# Substitutions in a minibinder against Tissierella dUTP diphosphatase

Target, dUTP diphosphatase from Tissierella: MNNKPIMKVVCKGEKPSYANQFAAGLDIRANNDEPITINVGEYADIPTKLSMEIPNGFCGIVIPRSDLGFNHRITLINDIGLIDEDYRGDIGVRLLNEGTEPYTIYLGDRVAQMVIIPYVQPELVFVDELSETQRGKGGFGSTGV

Starting minibinder: GIPRWLRKDYLAEIILTYAYLTVLEGEGAEEAREKFMELVDELIKAVDEDNEEKAAEIYNELKELRDEIKKMQ

Modelled complex:
Amino acid sequence: MNNKPIMKVVCKGEKPSYANQFAAGLDIRANNDEPITINVGEYADIPTKLSMEIPNGFCGIVIPRSDLGFNHRITLINDIGLIDEDYRGDIGVRLLNEGTEPYTIYLGDRVAQMVIIPYVQPELVFVDELSETQRGKGGFGSTGV
Amino acid sequence: GIPRWLRKDYLAEIILTYAYLTVLEGEGAEEAREKFMELVDELIKAVDEDNEEKAAEIYNELKELRDEIKKMQ
């Protein structure tokens, strides 16, 4: 049985794509009519013309592309973006130039990637106390594992 | 210390590797998840300690784990 969920996508420009059948990251492309130059310390909104119907039970996370950060110090200004499953608006990509020289975005450039992951929204039950565990109130490394 | 643009790459790698883990099944999957959690804990600690060399080492280990996970599929 094929259990791959289907995601309906609207894109009025250069379409997003997976690099191959094993890629988890959907490459999002710039759809700016004219080149956009991002000066040092500044940011720019990059049109994507992309919207989608994320499958039920999943959310999207927009993350930076490592090549942009590593090679050009171009990052997402908000670090990452959470896209709820019922969001139908344009996928926003706002790039920040944290480097030392201007950087120009051209039509079709891969400017971000999105992963689609399952999520859980539990029912919240407010209590006065929590049950005890081996970890307790410990943080990272508290149990040695 | 570790620049903000580099921390964003670390976060992106964590999220990307996690995405591969969500669909991983069979032998080795639980071990891969345990290694992932260990590496994430170590990376956060290295960033908190402003230890760029250790953070870079762990970042590379995460990328290697992602490649291993892809081979398990």
């Amino acid at each position: 049985m094929n259990n791959k969920p289907i995601m309906k996508v609207v894109c009025k420009g250069e379409k997003p794509s997976y690099a191959n059948q094993f890629a988890a990251g959907l490459d999002i492309r710039a759809n700016n009519d004219e080149p956009i130059t991002i000066n040092v310390g500044e940011y720019a909104d990059i049109p994507t013309k992309l919207s989608m119907e994320i499958p039920n039970g999943f959310c999207g996370i927009v993350i930076p592309r490592s090549d942009l950060g590593f090679n050009h110090r171009i990052t997402l200004i908000n670090d990452i973006g959470l896209i709820d499953e019922d969001y139908r608006g344009d996928i926003g990509v706002r790039l920040l130039n944290e480097g030392t020289e201007p950087y120009t975005i051209y039509l079709g450039d891969r400017v971000a990637q999105m992963v689609i992951i399952p999520y859980v929204q539990p029912e919240l039950v407010f209590v006065d106390e929590l049950s005890e565990t081996q970890r307790g109130k410990g943080g990272f490394g508290s149990t040695g594992v | 210390g570790i620049p903000r643009w580099l921390r964003k790459d670390y976060l992106a790698e964590i999220i990307l590797t996690y995405a591969y883990l969500t669909v991983l099944e069979g032998e080795g999957a639980e071990e891969a998840r345990e290694k992932f959690m260990e590496l994430v804990d170590e990376l956060i600690k290295a960033v908190d300690e402003d230890n760029e060399e250790k953070a870079a080492e762990i970042y590379n280990e995460l990328k290697e784990l992602r490649d291993e996970i892809k081979k398990m599929q």

All structures and outcomes below were predicted by computation, and none was measured in an experiment.

## Along the binder's first helix

The first mutant carried W5Y. In the parent, at this point the starting design, W5 rested against target G69, R73 and E98. The predicted verdict was that binding worsened. The mutant could not be placed reliably on the target, but tyrosine may cover this patch less well than tryptophan's larger ring system.

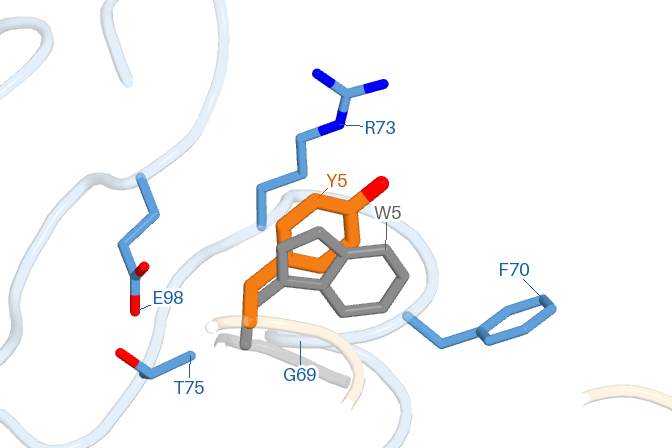
W5Y near target G69, R73 and E98, with the old side chain gray, the new one orange and target residues blue. Throughout, dashed lines are the polar contacts of just the one model drawn; the description keeps to bonds found in a majority of the models.

L16K replaced a binder leucine that only grazed target A24, G25, I63, Q113 and V115. When it was introduced, predicted binding was essentially unchanged, and the parent stayed. K16 hydrogen-bonded to target Q113, while binder L6 reached target F70 and binder D9 reached target S66 and F70. Position 16 was probably open enough to accommodate a charge.

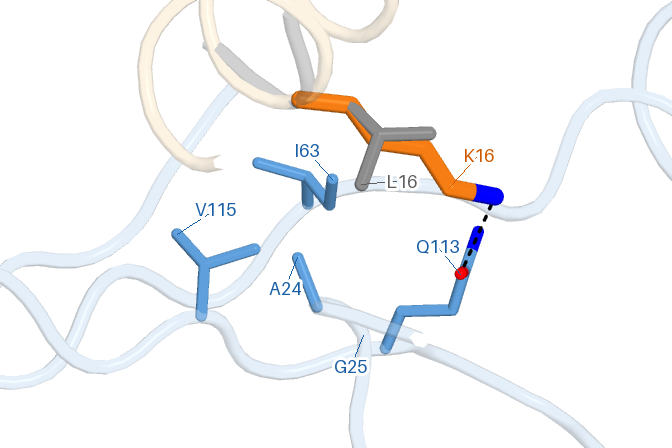
L16K near target A24, I63, Q113 and V115.

The next mutant combined W5E with I15W, which replaced an isoleucine nestled against target I61, I63 and I80. It was predicted to be a far weaker binder than the parent, with no dependable pose. Glutamate removed the ring at position 5 and put an acid near target E98, while tryptophan may have crowded the isoleucines. Either could have been responsible.

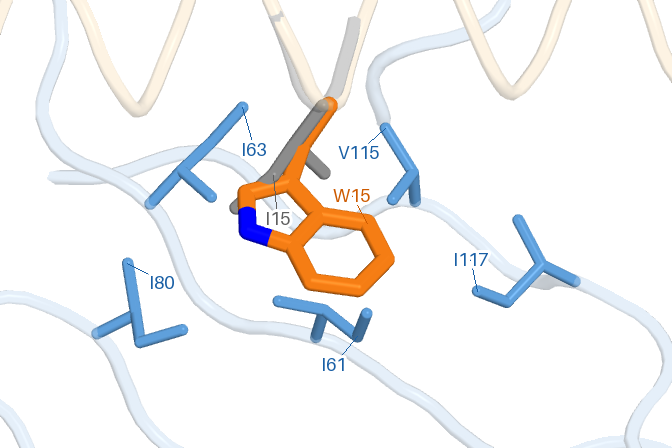
I15W laid onto the parent's pose, near target I61, I63 and I80.

L6Y and Y20L came together. Binder L6 had no consistent target contact, whereas Y20 lay against target A23 and A24 and hydrogen-bonded to the A24 backbone. This mutant underperformed the parent in predicted binding, and its placement was uncertain. A leucine side chain cannot form hydrogen bonds, but the effect of that loss could not be separated from L6Y.

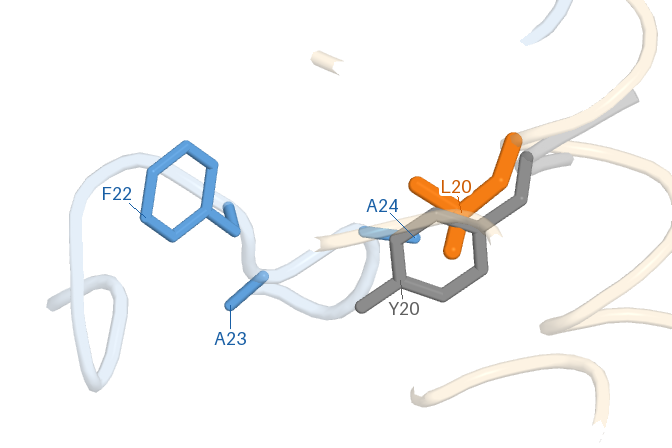
Y20L near target F22, A23 and A24.

## The middle of helix 1 and the target's strands

L6I was paired with I15R, again changing the binder residue that met target I61, I63 and I80. The predicted change in binding was a large decrease, and no convincing pose emerged. Burying a charge among isoleucines is costly, which made I15R the likelier cause, although L6I was never tried alone.

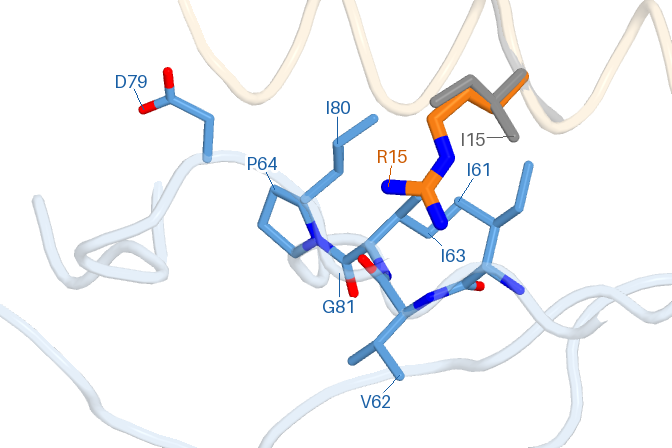
I15R laid onto the parent's pose, near target I61, I63, D79 and I80.

I15Q changed the same binder residue on its own. The computed verdict was much worse binding, without a well-defined complex. Glutamine is uncharged and only modestly larger than isoleucine, so the target's isoleucine cluster appeared to need a nonpolar partner of the right shape.

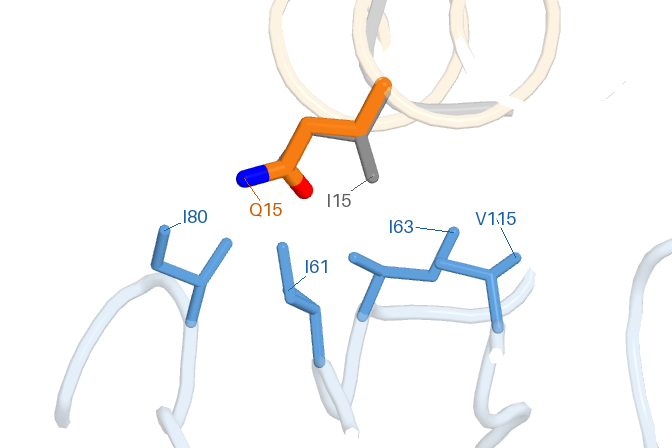
I15Q laid onto the parent's pose, near target I61, I63, I80 and V115.

A12I and T22S altered a binder alanine set against target I63 and P64 and a threonine that brushed target P118. When both were introduced, predicted binding was greatly weakened. The pose was unresolved. A branched side chain may not have fitted where the alanine's methyl group sat, though T22S could have contributed.

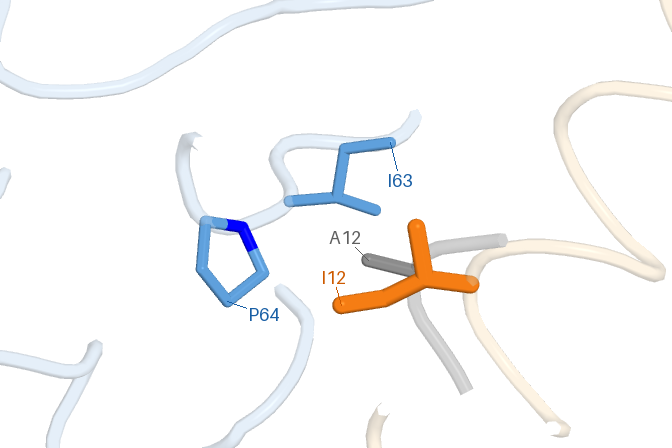
A12I near target I63 and P64.

Another mutant joined R4H to A19L. Binder R4 had formed a salt bridge with target D79, and A19 had touched target V115. This variant was modelled as a far weaker binder than the parent and found no reliable position. Histidine is shorter than arginine and mostly neutral, and leucine needs more room than alanine, so both substitutions were plausible causes.

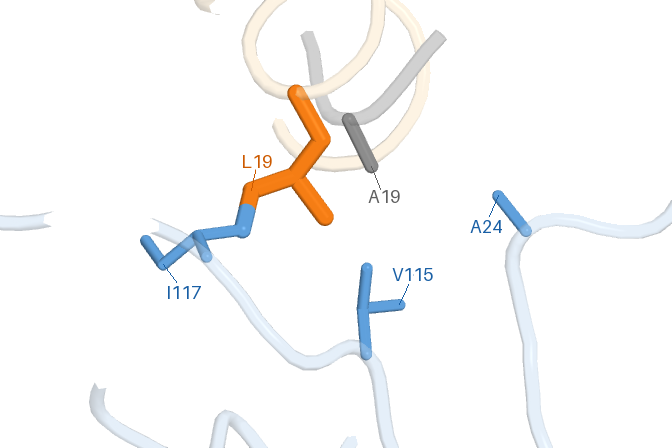
A19L near target A24, V115 and I117.

## Around target D79 and on to the binder's Y20

K8N replaced a binder lysine that formed salt bridges with target D79 and E98, lay against T75 and D79, and hydrogen-bonded to T75 and the L76 backbone. The mutant far outperformed the parent in predicted binding and became the new parent.

N8 gave up the salt bridges but kept the hydrogen bonds to target T75 and L76 and added one to D79. Binder R4 now hydrogen-bonded to the target's I77 backbone and leaned on L96, while binder W5 gained target T75 and lost E98. A short amide that both donates and accepts hydrogen bonds probably fitted this polar site better than a long lysine, letting its neighbours settle. Salt bridges alone were a poor guide to the best residue.

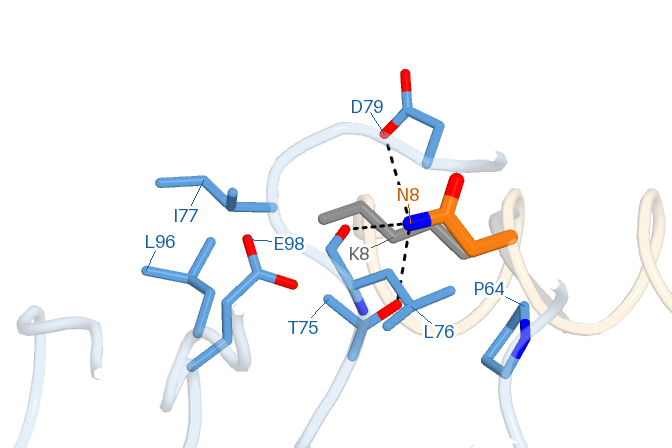
K8N near target T75, L76, D79 and E98.

A19I and Y20V were then made in the K8N parent. Here binder A19 lightly touched target A24, V115 and I117, and Y20 lay on target A23 and A24 with hydrogen bonds to the F22 and A24 backbone. The predicted change in binding was a decrease. I19 pressed against the residues that alanine had skimmed, but V20 made no lasting contact. Binder W5 regained target E98, while binder I15 lost target I61 and I63 and binder Y18 lost target I117. Added bulk at position 19 may have lifted the helix away from the isoleucine cluster, although Y20V could share the blame.

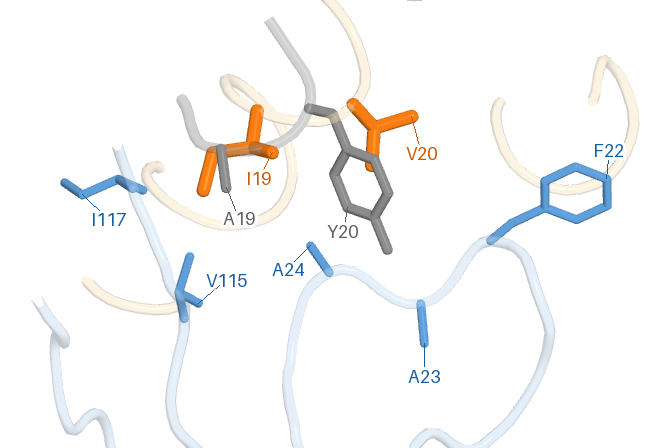
A19I and Y20V near target F22, A23, A24, V115 and I117.

R4N was combined with L16I. Besides its salt bridge to target D79, binder R4 contacted the target's I77 backbone, L96 and E98, and binder L16 touched target I63 and Q113. The predicted verdict was that binding held steady, so the parent was kept. N4 hydrogen-bonded to target E98, which binder W5 also touched, and I16 retained only target I63. The new E98 contacts may have offset the lost salt bridge.

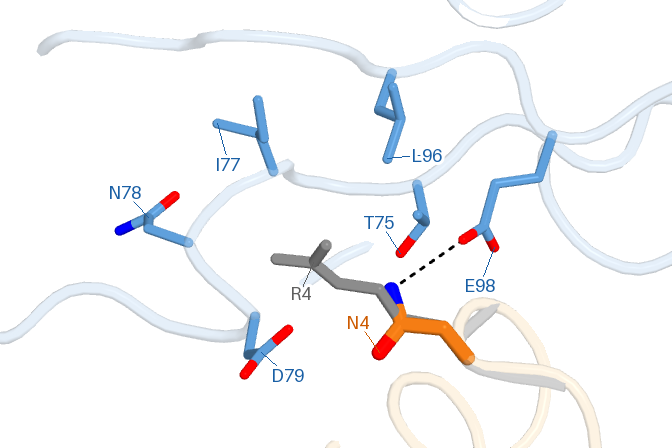
R4N near target I77, D79, L96 and E98.

D9Y and I15W replaced a binder aspartate lying on target S66 and F70 and the isoleucine that now met target I61, I63, I80 and V115. When the pair was introduced, modelled binding was much weaker. Y9 spread over target P64, R65, S66, G69 and F70 and hydrogen-bonded to the backbone of R65, G69 and I74. However, W15 kept only target I61 and I80, binder L11 lost target I80, and binder L16 lost target I63 and Q113. Tryptophan probably wedged the surfaces apart, in keeping with the other position 15 mutants, but the tyrosine's own effect remained unknown.

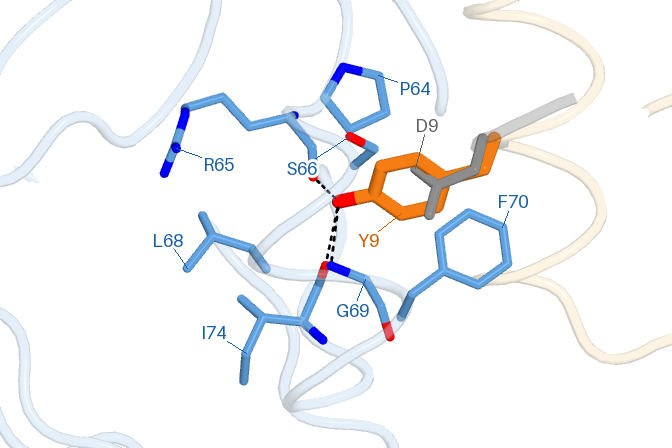
D9Y near target P64, R65, S66, G69, F70 and I74.

R4E reversed the charge of the binder arginine that paired with target D79 and lay against target L96 and E98. This variant was predicted to be a far weaker binder than the parent, and its pose was indeterminate. Since a neutral asparagine had been tolerated here, repulsion from the target's acids was a likelier explanation than the loss of arginine itself.

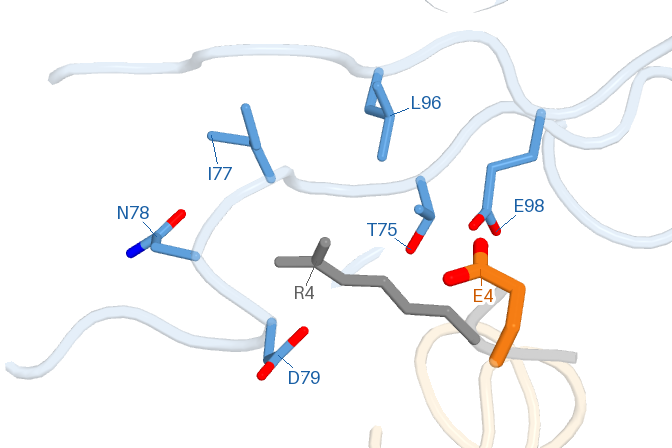
R4E laid onto the parent's pose, near target I77, D79, L96 and E98.

R4W changed that arginine again, together with L11Q, which replaced a binder leucine resting on target I80. The mutant fell far short of the parent in predicted binding and could not be positioned with confidence. A bulky ring may have fitted poorly beside target D79 and E98, or glutamine may have weakened the I80 contact. The pair did not reveal which.

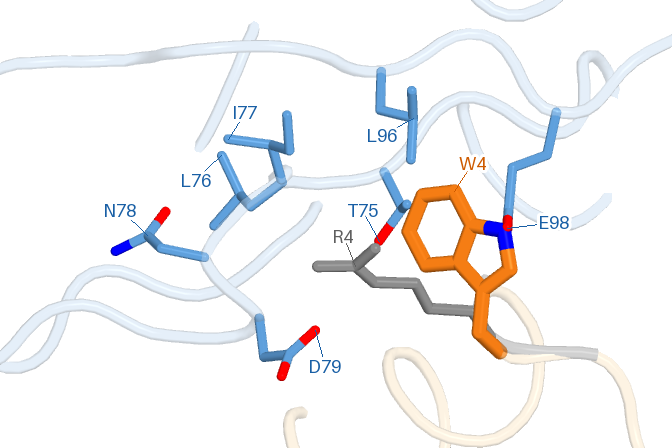
R4W laid onto the parent's pose, near target D79, L96 and E98.

## The target's P64 to F70 segment

D9Q was paired with M37A. Binder D9 sat against target S66 and F70, while M37, in helix 2, had no regular contact with the target. The predicted change in binding was an increase, and this mutant became the parent, carrying both substitutions along with K8N. Q9 kept the aspartate's contacts and added a hydrogen bond to the target's R65 backbone, while A37 stayed clear of the interface. Glutamine's longer, neutral side chain was the more visible explanation, but an indirect effect of M37A could not be excluded.

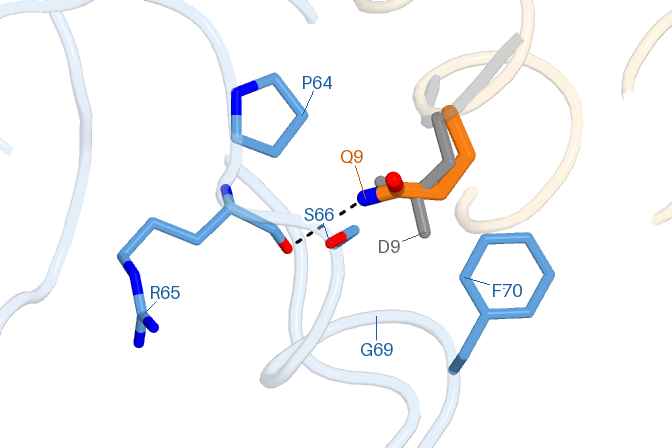
D9Q near target R65, S66 and F70.

A12W put a large ring in place of the binder alanine facing target I63 and P64. The computed verdict was far worse binding, with no trustworthy pose. Together with the earlier A12I mutant, this suggested that the helix lay too close to the target here to admit a large side chain.

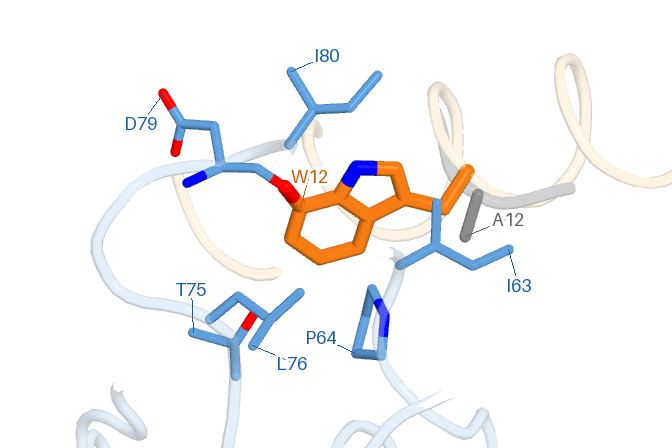
A12W near target I63, P64, L76 and I80.

## The binder's other helices and the interface rim

I44Q in helix 2 and I58V in helix 3 changed binder residues that had no persistent target contact. When they were introduced, predicted binding was essentially unchanged, and neither was kept. Q44 touched target F140, near the target's C-terminus, and V58 remained out of contact. The peripheral contact apparently added little.

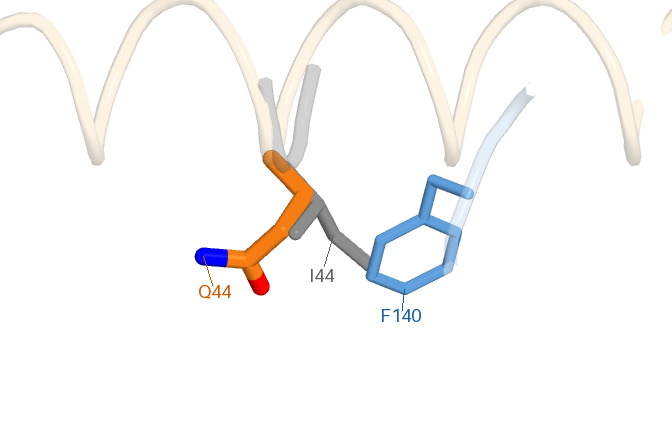
I44Q near target F140.

L11R and Y20T replaced the binder leucine on target I80 and the tyrosine that lay on target A24 and hydrogen-bonded to the F22 and A24 backbone. This variant was about the same as the parent in predicted binding and was not carried forward. R11 still lay on target I80, probably through its aliphatic stem, but T20 only skimmed target A24. Binder L16 gained target A24 and binder K70 gained target F22, while binder T22 lost target P118. These shifts may have compensated, so the tyrosine's hydrogen bonds did not appear essential.

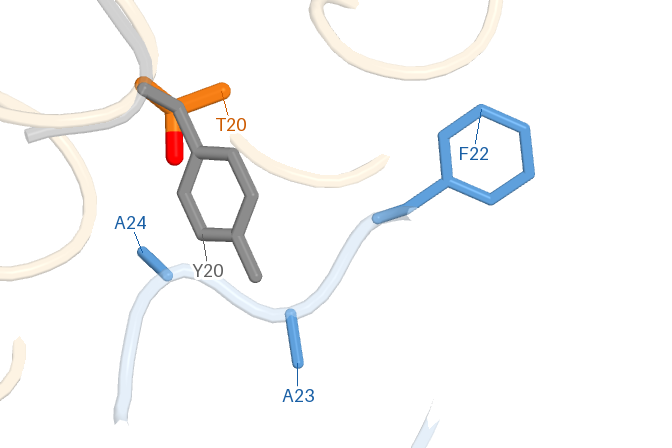
Y20T near target F22, A23 and A24.

D41K reversed a charge in the binder's helix 2, at a position with no stable target contact. The mutant matched the parent in predicted binding, and the parent stayed. K41 did not engage the target either, which probably explained why its charge mattered so little.

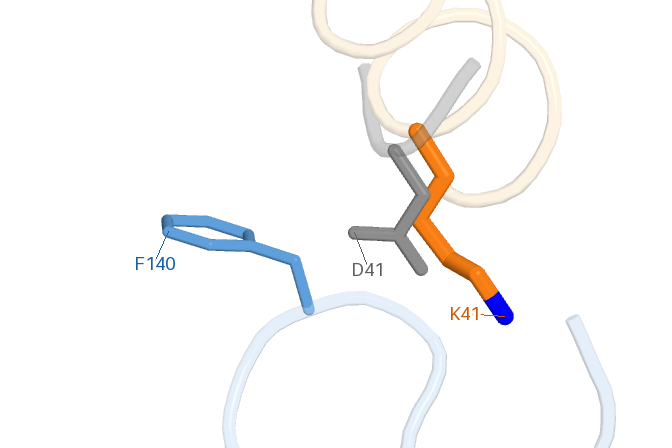
D41K near target F140.

## The interface as a whole

The best design carried K8N, D9Q and M37A and was predicted to bind far better than the starting design, in a well-defined pose.

Final minibinder: GIPRWLRNQYLAEIILTYAYLTVLEGEGAEEAREKFAELVDELIKAVDEDNEEKAAEIYNELKELRDEIKKMQ

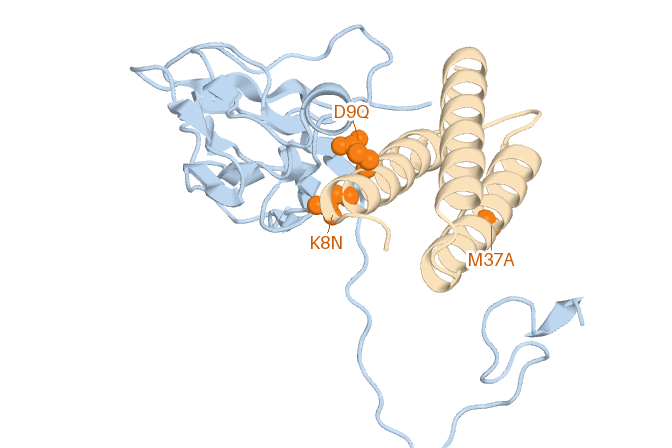
The final complex, with the target pale blue, the binder pale orange and side chains that differ from the start as orange spheres.

Helix 1 carried nearly the whole interface. At its centre, the predictions favored isoleucine at binder position 15 against target I61, I63 and I80, flanked by small alanines at position 12, against target I63 and P64, and position 19, against target V115. Every mutant that enlarged one of these side chains or made it polar was predicted to bind worse, though only I15Q and A12W were tried alone.

Toward the binder's N-terminus, the predictions favored tryptophan at position 5 against target G69, F70 and R73, and asparagine at position 8 to hydrogen-bond with target T75 and D79. K8N was the only gain traced to a single substitution. Glutamine at position 9, reaching the target's R65 backbone, was favored in the company of M37A. Position 4 accepted arginine or asparagine, but the predictions argued strongly against an acid so near target D79 and E98.

Binder position 16 tolerated lysine or isoleucine, positions 11 and 20 tolerated one paired change, and positions 41, 44 and 58 made little difference. Overall, the predictions favored a snug nonpolar centre and well-placed amides beside it, and disfavored added bulk that gained contacts locally while loosening the helix from the target's isoleucines.